# Substitutions in a nanobody against a YgiT-type zinc finger protein

Target, the YgiT-type zinc finger protein from Moorella: MGGSQVKRYCYWCDKDVDYRTVEKVATVEIRGVRVAYPAKIALCCECGKEIYVPGFDDANIENAQRAYREKVEKGYA

Starting nanobody, numbered sequentially along the chain: QVQLVESGGALVQPGGSLRLSCAASGFPVGVVNMRWYRQAPGKEREWVAGMDRYLGSTSYEDSVKGRFTISRDDARNTVYLQMNSLKPEDTAVYYCNVAQSSKYWGQGTQVTVSS

Structure prediction before any mutation:
């Protein structure tokens, strides 16, 4: 792989690893309201377990909160 | 406003148990991987336990496996750390975090294990 993707630490492997990005629809309950949102996931290429990549959690939080606001605005509230 | 508040820390005897709570506001705990860390005096903060947001998988640092259990209550927007069979080496300030930014660190809760 060229120099465009930085390896990230995998605590399961105890080293920096390459990772792959997967997007899946996830669900979460916010203030009693179940919402679906697109979740961005980083998976360790060596062990397959989820790892931390800067910015992924912020995007997921934003997408989940947007889904909640849209559901509440459309009729739940 | 994002805020994490740890609680439940106490002075306990070796072999005792405690349950720590991490109450979050400003974001849903089920959307991110929540992790527990601890920091003993004069040492670096170290990872203790984590929870996978999708599969519900949990993971633990070797020295706490079988003794500590992480769990989540989405209705209360709270993450817990159940600590059993406590040892003096577990003495530390415990923090929960979303593992992406220093903005998510709380003040922590002190656990002291001493006879």
């Amino acid at each position: 792989m060229g120099g465009s993707q930085v390896k990230r630490y995998c605590y399961w492997c105890d080293k920096d690893v390459d990772y792959r990005t997967v997007e899946k629809v996830a669900t979460v309950e916010i203030r009693g309201v179940r919402v679906a949102y697109p979740a961005k996931i980083a998976l360790c290429c060596e062990c397959g377990k989820e790892i931390y990549v800067p910015g992924f959690d912020d995007a997921n939080i934003e997408n989940a909160q947007r889904a909640y606001r849209e559901k509440v605005e459309k009729g739940y509230a | 406003q994002v805020q994490l508040v740890e609680s439940g820390g106490a002075l306990v005897q070796p072999g005792g148990s405690l349950r720590l709570s991490c109450a979050a506001s400003g974001f849903p705990v089920g959307v991110v991987n929540m992790r527990w860390y601890r920091q003993a005096p004069g040492k670096e903060r170290e990872w203790v336990a984590g929870m996978d947001r999708y599969l519900g998988s949990t993971s633990y640092e070797d020295s706490v496996k079988g003794r500590f259990t992480i769990s989540r209550d989405d209705a209360r927007n709270t993450v817990y750390l159940q600590m059993n069979s406590l040892k003096p080496e577990d003495t530390a300030v415990y923090y929960c975090n979303v593992a992406q930014s220093s903005k998510y660190w709380g003040q922590g809760t002190q656990v002291t294990v001493s006879s």

All structures and binding changes here come from computational predictions, not from measurements.

## Step 1. D52I

Does D52I in CDR2 hurt the nanobody's binding?

Result: Yes, it is predicted to hurt binding. Binder D52 lies against target E50, and isoleucine removes that pairing of like charges, yet the variant cannot be placed reliably. This site may need a polar side chain. The starting design remains the reference, the best design so far.

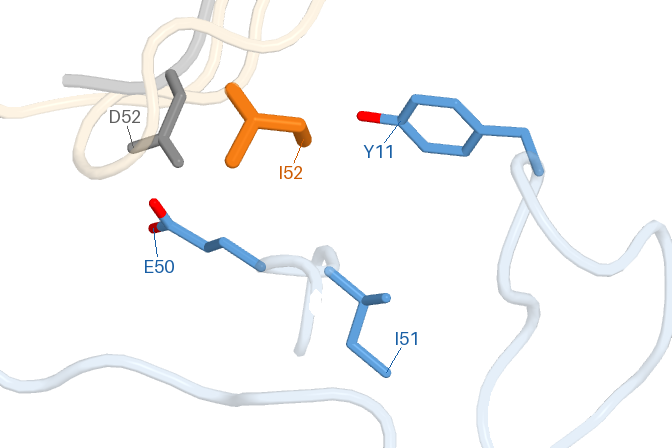
D52I near target Y11, E50 and I51, with the old side chain gray, the new one orange and target residues blue. Each close-up shows one of several predicted models, with close polar atoms joined by dashes; the text goes by what most predictions agree on, which may be fewer bonds.

## Step 2. R35K

In which direction does R35K in CDR1 push binding?

Result: Nowhere; predicted binding stays about level. Arginine only grazes target Y11 and Y52, and lysine makes no lasting contact, so there is probably little to lose. Elsewhere, binder P28 meets target Q65 while binder S59 leaves target W12. The reference is unchanged.

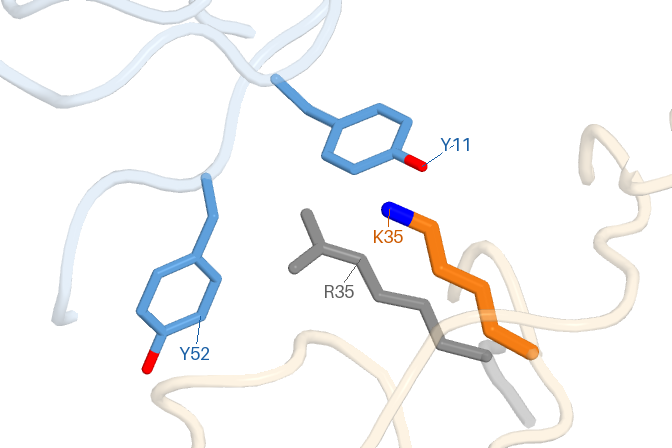
R35K beside target Y11 and Y52.

## Step 3. N33S, R35Y, D52E, R53S

Would ordering N33S, R35Y, D52E and R53S together give me a better binder?

Result: Yes, a better binder is predicted. In CDR1, S33 hydrogen-bonds to target E50, which asparagine only rested against, and Y35 packs against target W12.

In CDR2, the longer E52 reaches target K49 and hydrogen-bonds to the backbone of target E50, although the like charges stay close. R53S gives up salt bridges to target E50 and D57 for side-chain and backbone hydrogen bonds to E50, which also bonds to the backbone of binder L55.

This network may outweigh the lost salt bridges, but no single substitution can take the credit. All four enter the reference.

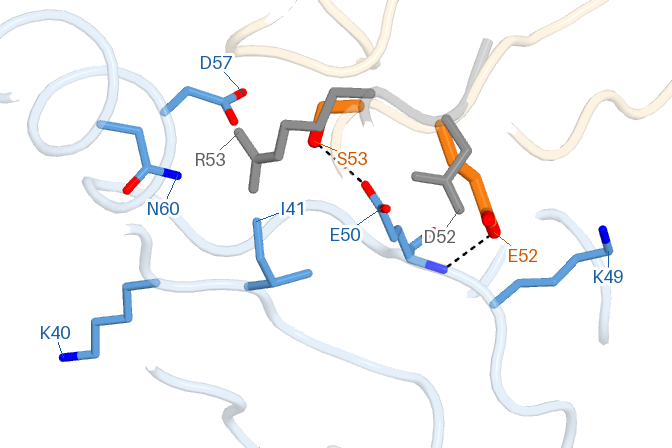
R53S and D52E with target K49, E50 and D57.

## Step 4. E52L

Could E52L weaken the interaction with the target?

Result: Yes, the modelled interaction weakens greatly, with no dependable binding orientation. Leucine cannot make glutamate's hydrogen bond to the backbone of target E50, which seems to matter more than relieving charge repulsion. The reference keeps E52.

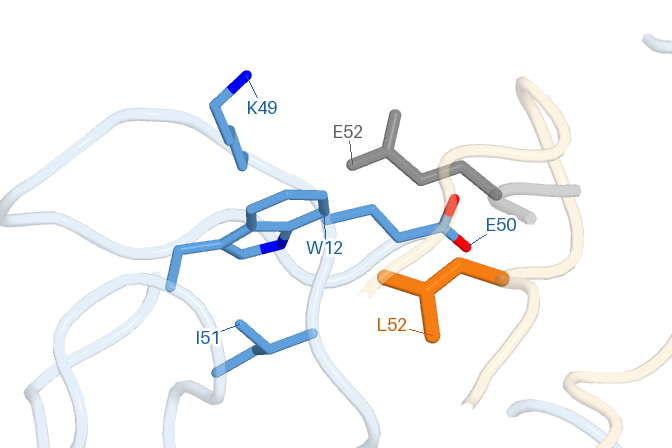
E52L among target W12, K49, E50 and I51.

## Step 5. V31F, V32F, Y35R, E52L

Could you check whether V31F, V32F, Y35R and E52L give the target a stronger partner than the reference?

Result: No, the prediction is a far weaker one, of uncertain placement. In the reference, CDR1's V31 nestles against target V28, Y37, N60 and I61, and its neighbour V32 against target D57 and I61. Phenylalanines may crowd these sites, but Y35's ring is also lost, and E52L is damaging even alone. None is kept.

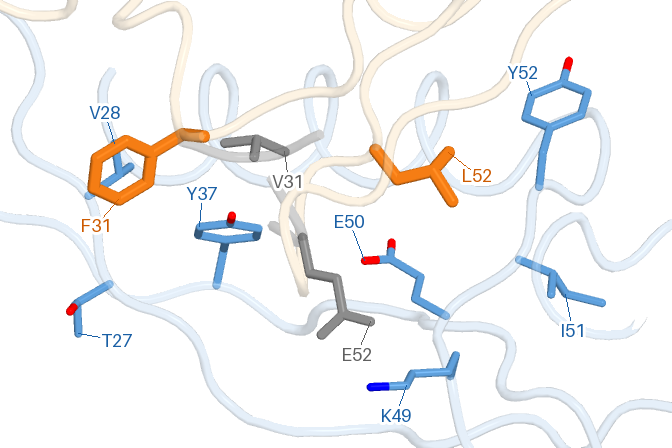
V31F and E52L with target V28, Y37, K49 and E50.

## Step 6. F27L, Y35V, E52K, Q100Y

Do F27L, Y35V, E52K and Q100Y hurt binding?

Result: Yes, predicted binding suffers badly, and no trustworthy complex emerges. Binder F27, Y35 and Q100 previously met target I61, W12 and Y52, respectively. Lysine offers a charge opposite to that of target E50, but this does not rescue the combination. The reference stands.

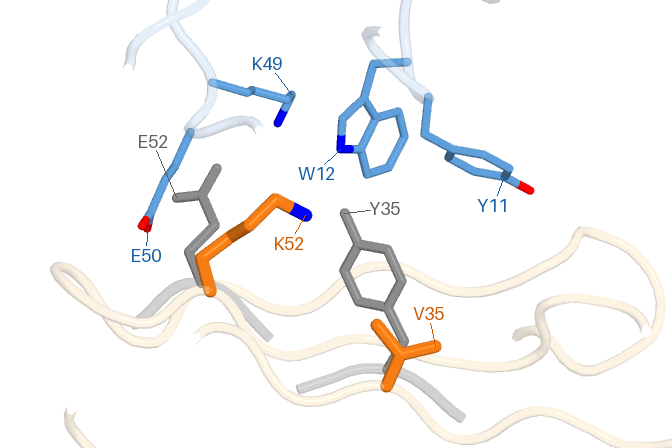
E52K and Y35V near target Y11, W12, K49 and E50.

## Step 7. S33L

In which direction does S33L in CDR1 push binding?

Result: Upward, in the prediction. Serine's hydrogen bond to target E50 gives way to leucine packing across target E50, I51 and Y52. Binder L55 loses its bond to E50, but binder V98 now meets target D57, binder A99 meets target Y52, and binder Q100 hydrogen-bonds to the backbone of target Y9. Broader packing apparently repays the lost bonds, and L33 joins the reference.

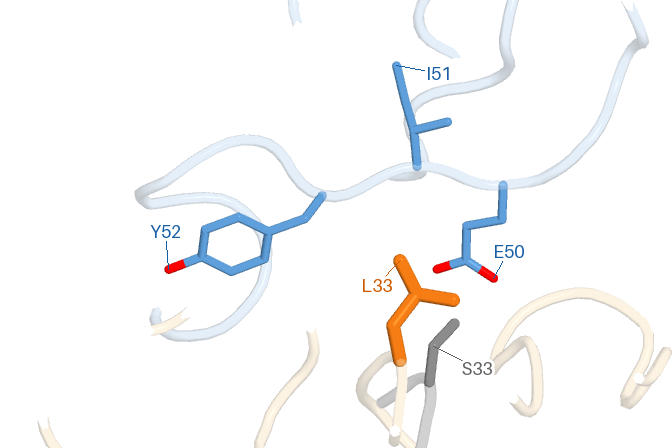
S33L against target E50, I51 and Y52.

## Step 8. G30S, Y54L, Q100M

Would ordering G30S, Y54L and Q100M give me a better binder than I have now?

Result: Yes, a better binder is expected. In CDR2, L54 keeps tyrosine's contact with target I41 and exchanges target K24 for A26, plausibly a good nonpolar match on these strands. In CDR3, M100 loses the bond to target Y9 but still lies against target Y11 and Y52. Binder S30 only brushes target V28, which binder P28 now packs against. The contributions cannot be separated, and all three substitutions carry forward.

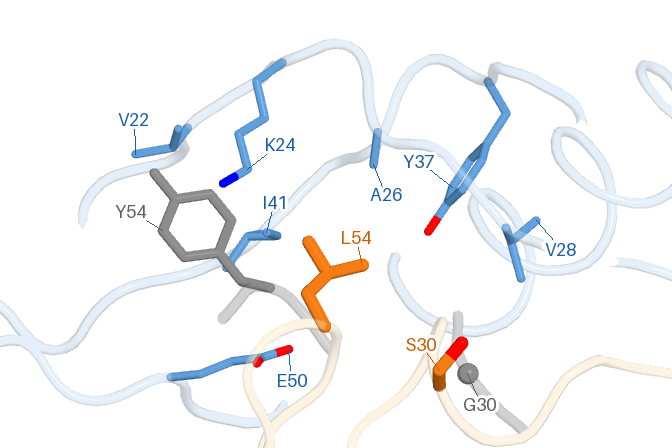
Y54L and G30S with target K24, A26, V28 and I41.

## Step 9. S30W, V31T, L54F

Could S30W, V31T and L54F weaken the interaction?

Result: Yes, they are predicted to weaken it sharply. Binder W30 packs against target V28, and binder F54 adds target K24. However, binder T31 only skims target V28 and Y37 and loses target I61. A polar group in this hydrophobic patch is a plausible cause, though V31T is not tested alone. The reference holds.

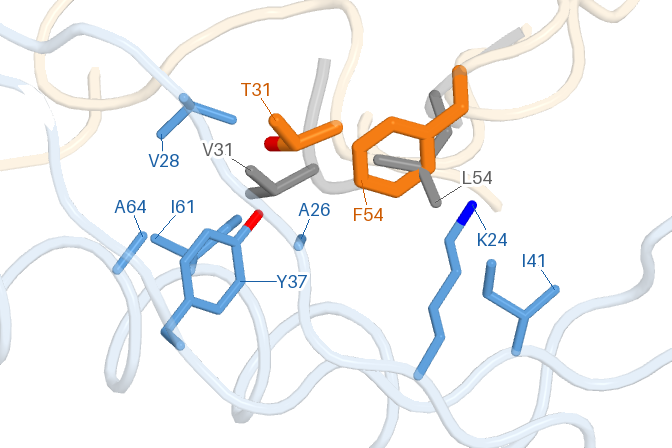
L54F and V31T with target K24, A26, V28, Y37, I41 and I61.

## Step 10. L33S

Could you check whether L33S gives the target a stronger partner?

Result: No, a much weaker one is predicted. Serine is too small to reproduce leucine's packing across target E50, I51 and Y52, consistent with step 7. The contacts do not explain why placement now becomes uncertain when an earlier reference tolerated serine. L33 stays.

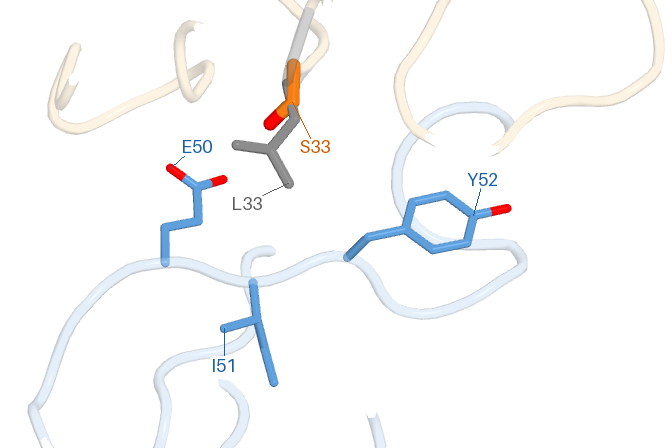
L33S beside target E50, I51 and Y52.

## Step 11. E52Y, S53Y, S101D

Do E52Y, S53Y and S101D hurt binding?

Result: Yes, computed binding falls steeply, leaving no clear docking arrangement. Two bulky rings replace side chains that hydrogen-bond to target E50, probably disrupting that network. In CDR3, S101 lightly touched target Y52 and D57, so aspartate might also add repulsion. All three are discarded.

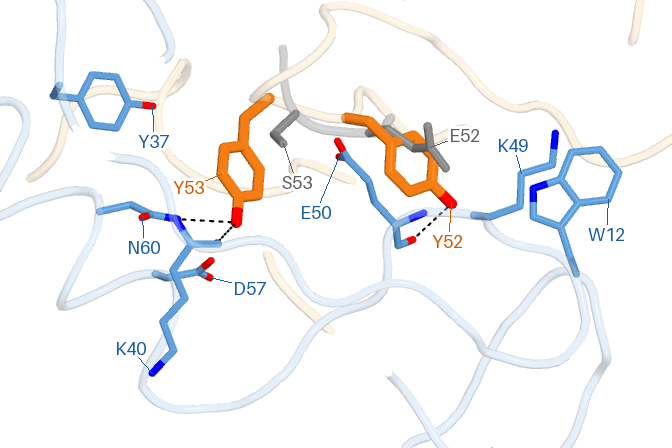
E52Y and S53Y near target W12, K49, E50 and D57.

## Step 12. L33I, Y35F, S101Y

In which direction do L33I, Y35F and S101Y push binding?

Result: Far downward, as modelled. Binder I33 retains target E50 and I51 but misses Y52, binder F35 loses tyrosine's contact with target Y11, and binder Y101 merely grazes target I61. Elsewhere, binder L54 and M100 gain contacts, while those with target A26, V28 and Q65 are reduced or lost. Leucine's shape and tyrosine's hydroxyl may both help engage the target's aromatic residues. The reference is retained.

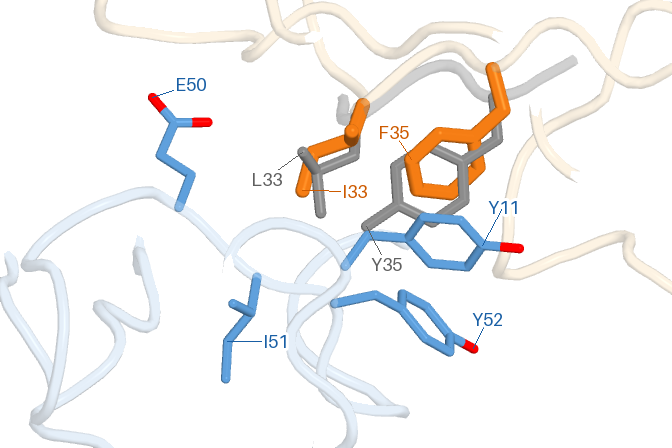
L33I and Y35F with target Y11, E50, I51 and Y52.

## Step 13. P28M, S30N, S101D, K103P

Would ordering P28M, S30N, S101D and K103P give me a better binder?

Result: No, a far worse binder is predicted, with an unresolved binding mode. Binder S30 and S101 make only marginal contact, but binder P28 packs against target V28 and I30, and binder K103 forms a salt bridge with target D58. Removing that positive charge while adding an acid may suit the acidic end of this target helix poorly, and the proline changes could reshape both loops. Nothing carries forward.

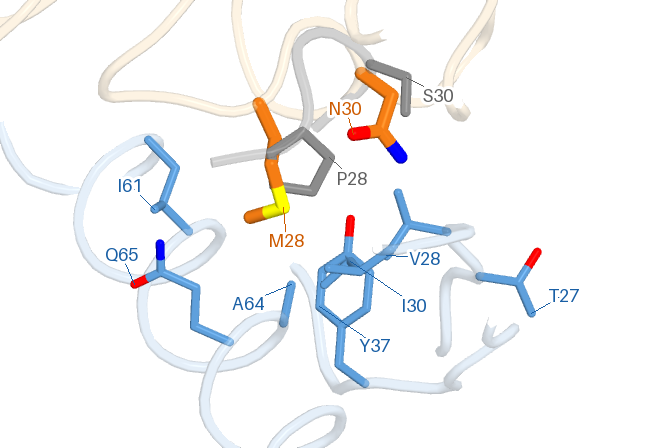
P28M and S30N near target V28, I30, I61 and Q65.

## Step 14. F27Y, L33F, S59A, A99N

Could F27Y, L33F, S59A and A99N weaken the interaction?

Result: Yes, severe weakening is expected, and no convincing fit is found. Binder L33 and A99 both rest against target Y52, where larger side chains may not fit. The contacts of binder F27 with target I61 and binder S59 with target W12 are also at stake, so the cause remains open. The reference stays.

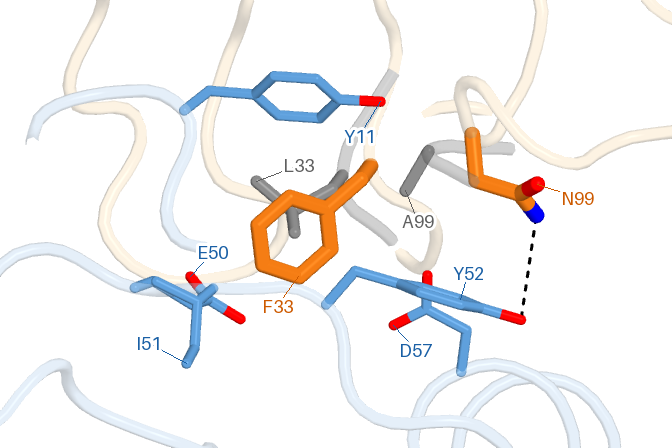
L33F and A99N around target E50, I51, Y52 and D57.

## Step 15. L33E, E52L, M100Q

Could you check whether L33E, E52L and M100Q give the target a stronger partner?

Result: No, a far weaker one is computed, without a reliable orientation. L33E puts an acid where leucine packed against target E50, likely inviting repulsion. E52L repeats an unfavorable change, and M100Q makes the side chain facing target Y11 and Y52 more polar. None is adopted.

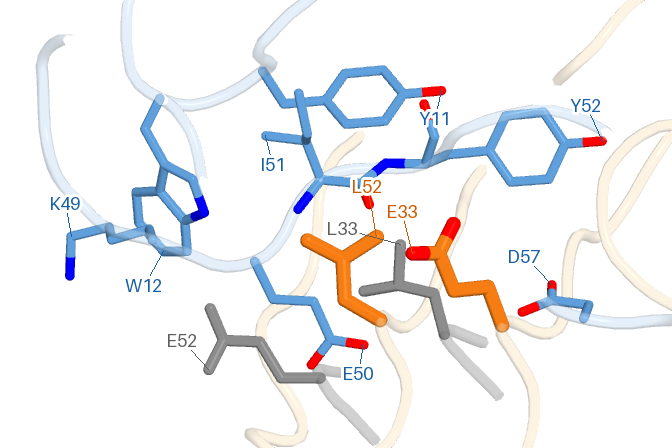
L33E and E52L with target W12, E50, I51 and Y52.

## Step 16. V31F, Y35R, E52L, M100Q

Do V31F, Y35R, E52L and M100Q hurt binding?

Result: Yes, predicted binding drops heavily, and the complex is too uncertain to assign new contacts. The set enlarges binder V31 beside target V28, Y37 and I61, and replaces binder Y35 and M100, both partners of target Y11. E52L could explain the drop by itself, so the others cannot be judged separately. The reference is unchanged.

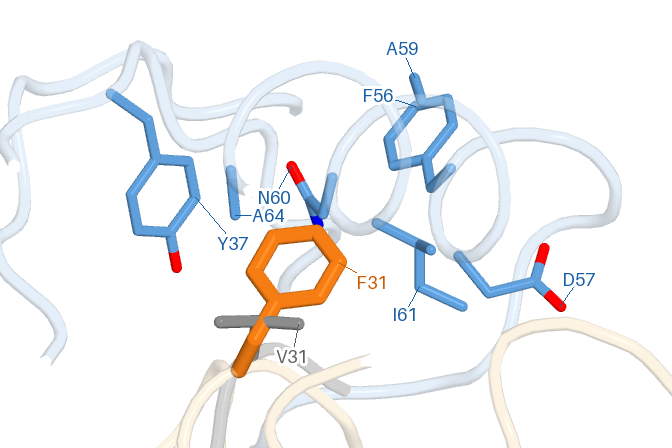
V31F, with the variant laid onto the reference's pose, near target Y37, N60, I61 and A64.

## What this target wants from a binder

The best design overall is the reference from step 8: QVQLVESGGALVQPGGSLRLSCAASGFPVSVVLMYWYRQAPGKEREWVAGMESLLGSTSYEDSVKGRFTISRDDARNTVYLQMNSLKPEDTAVYYCNVAMSSKYWGQGTQVTVSS

It carries G30S, N33L, R35Y, D52E, R53S, Y54L and Q100M. It is predicted to bind far better than the start, with moderate confidence in the modelled interface.

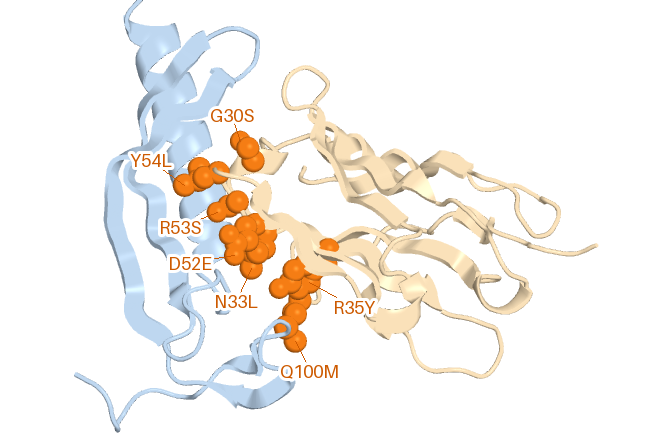
The final complex, with the target pale blue, the binder pale orange and side chains that differ from the start as orange spheres.

The predictions favor a binder that grips the target's E50–Y52 loop through both packing and hydrogen bonds. Single substitutions give the firmest evidence: leucine at binder position 33 spans that loop, and glutamate at 52 bonds to its backbone despite the nearby like charge. A small, polar S53 completes the network.

Grouped substitutions suggest, less directly, keeping the binder's nonpolar F27, P28, V31 and V32 against the target patch of V28, I30, Y37 and I61, and binder L54 against target A26 and I41. They also favor binder Y35 and M100 beside target Y11, a small residue at 99, and a positive charge at 103 facing target D58.

The predictions disfavor aliphatic side chains at binder position 52 and serine at 33. They also disfavor combinations that enlarge 31, 32 or 53, make 31 polar, replace L33 or put an acid at 101.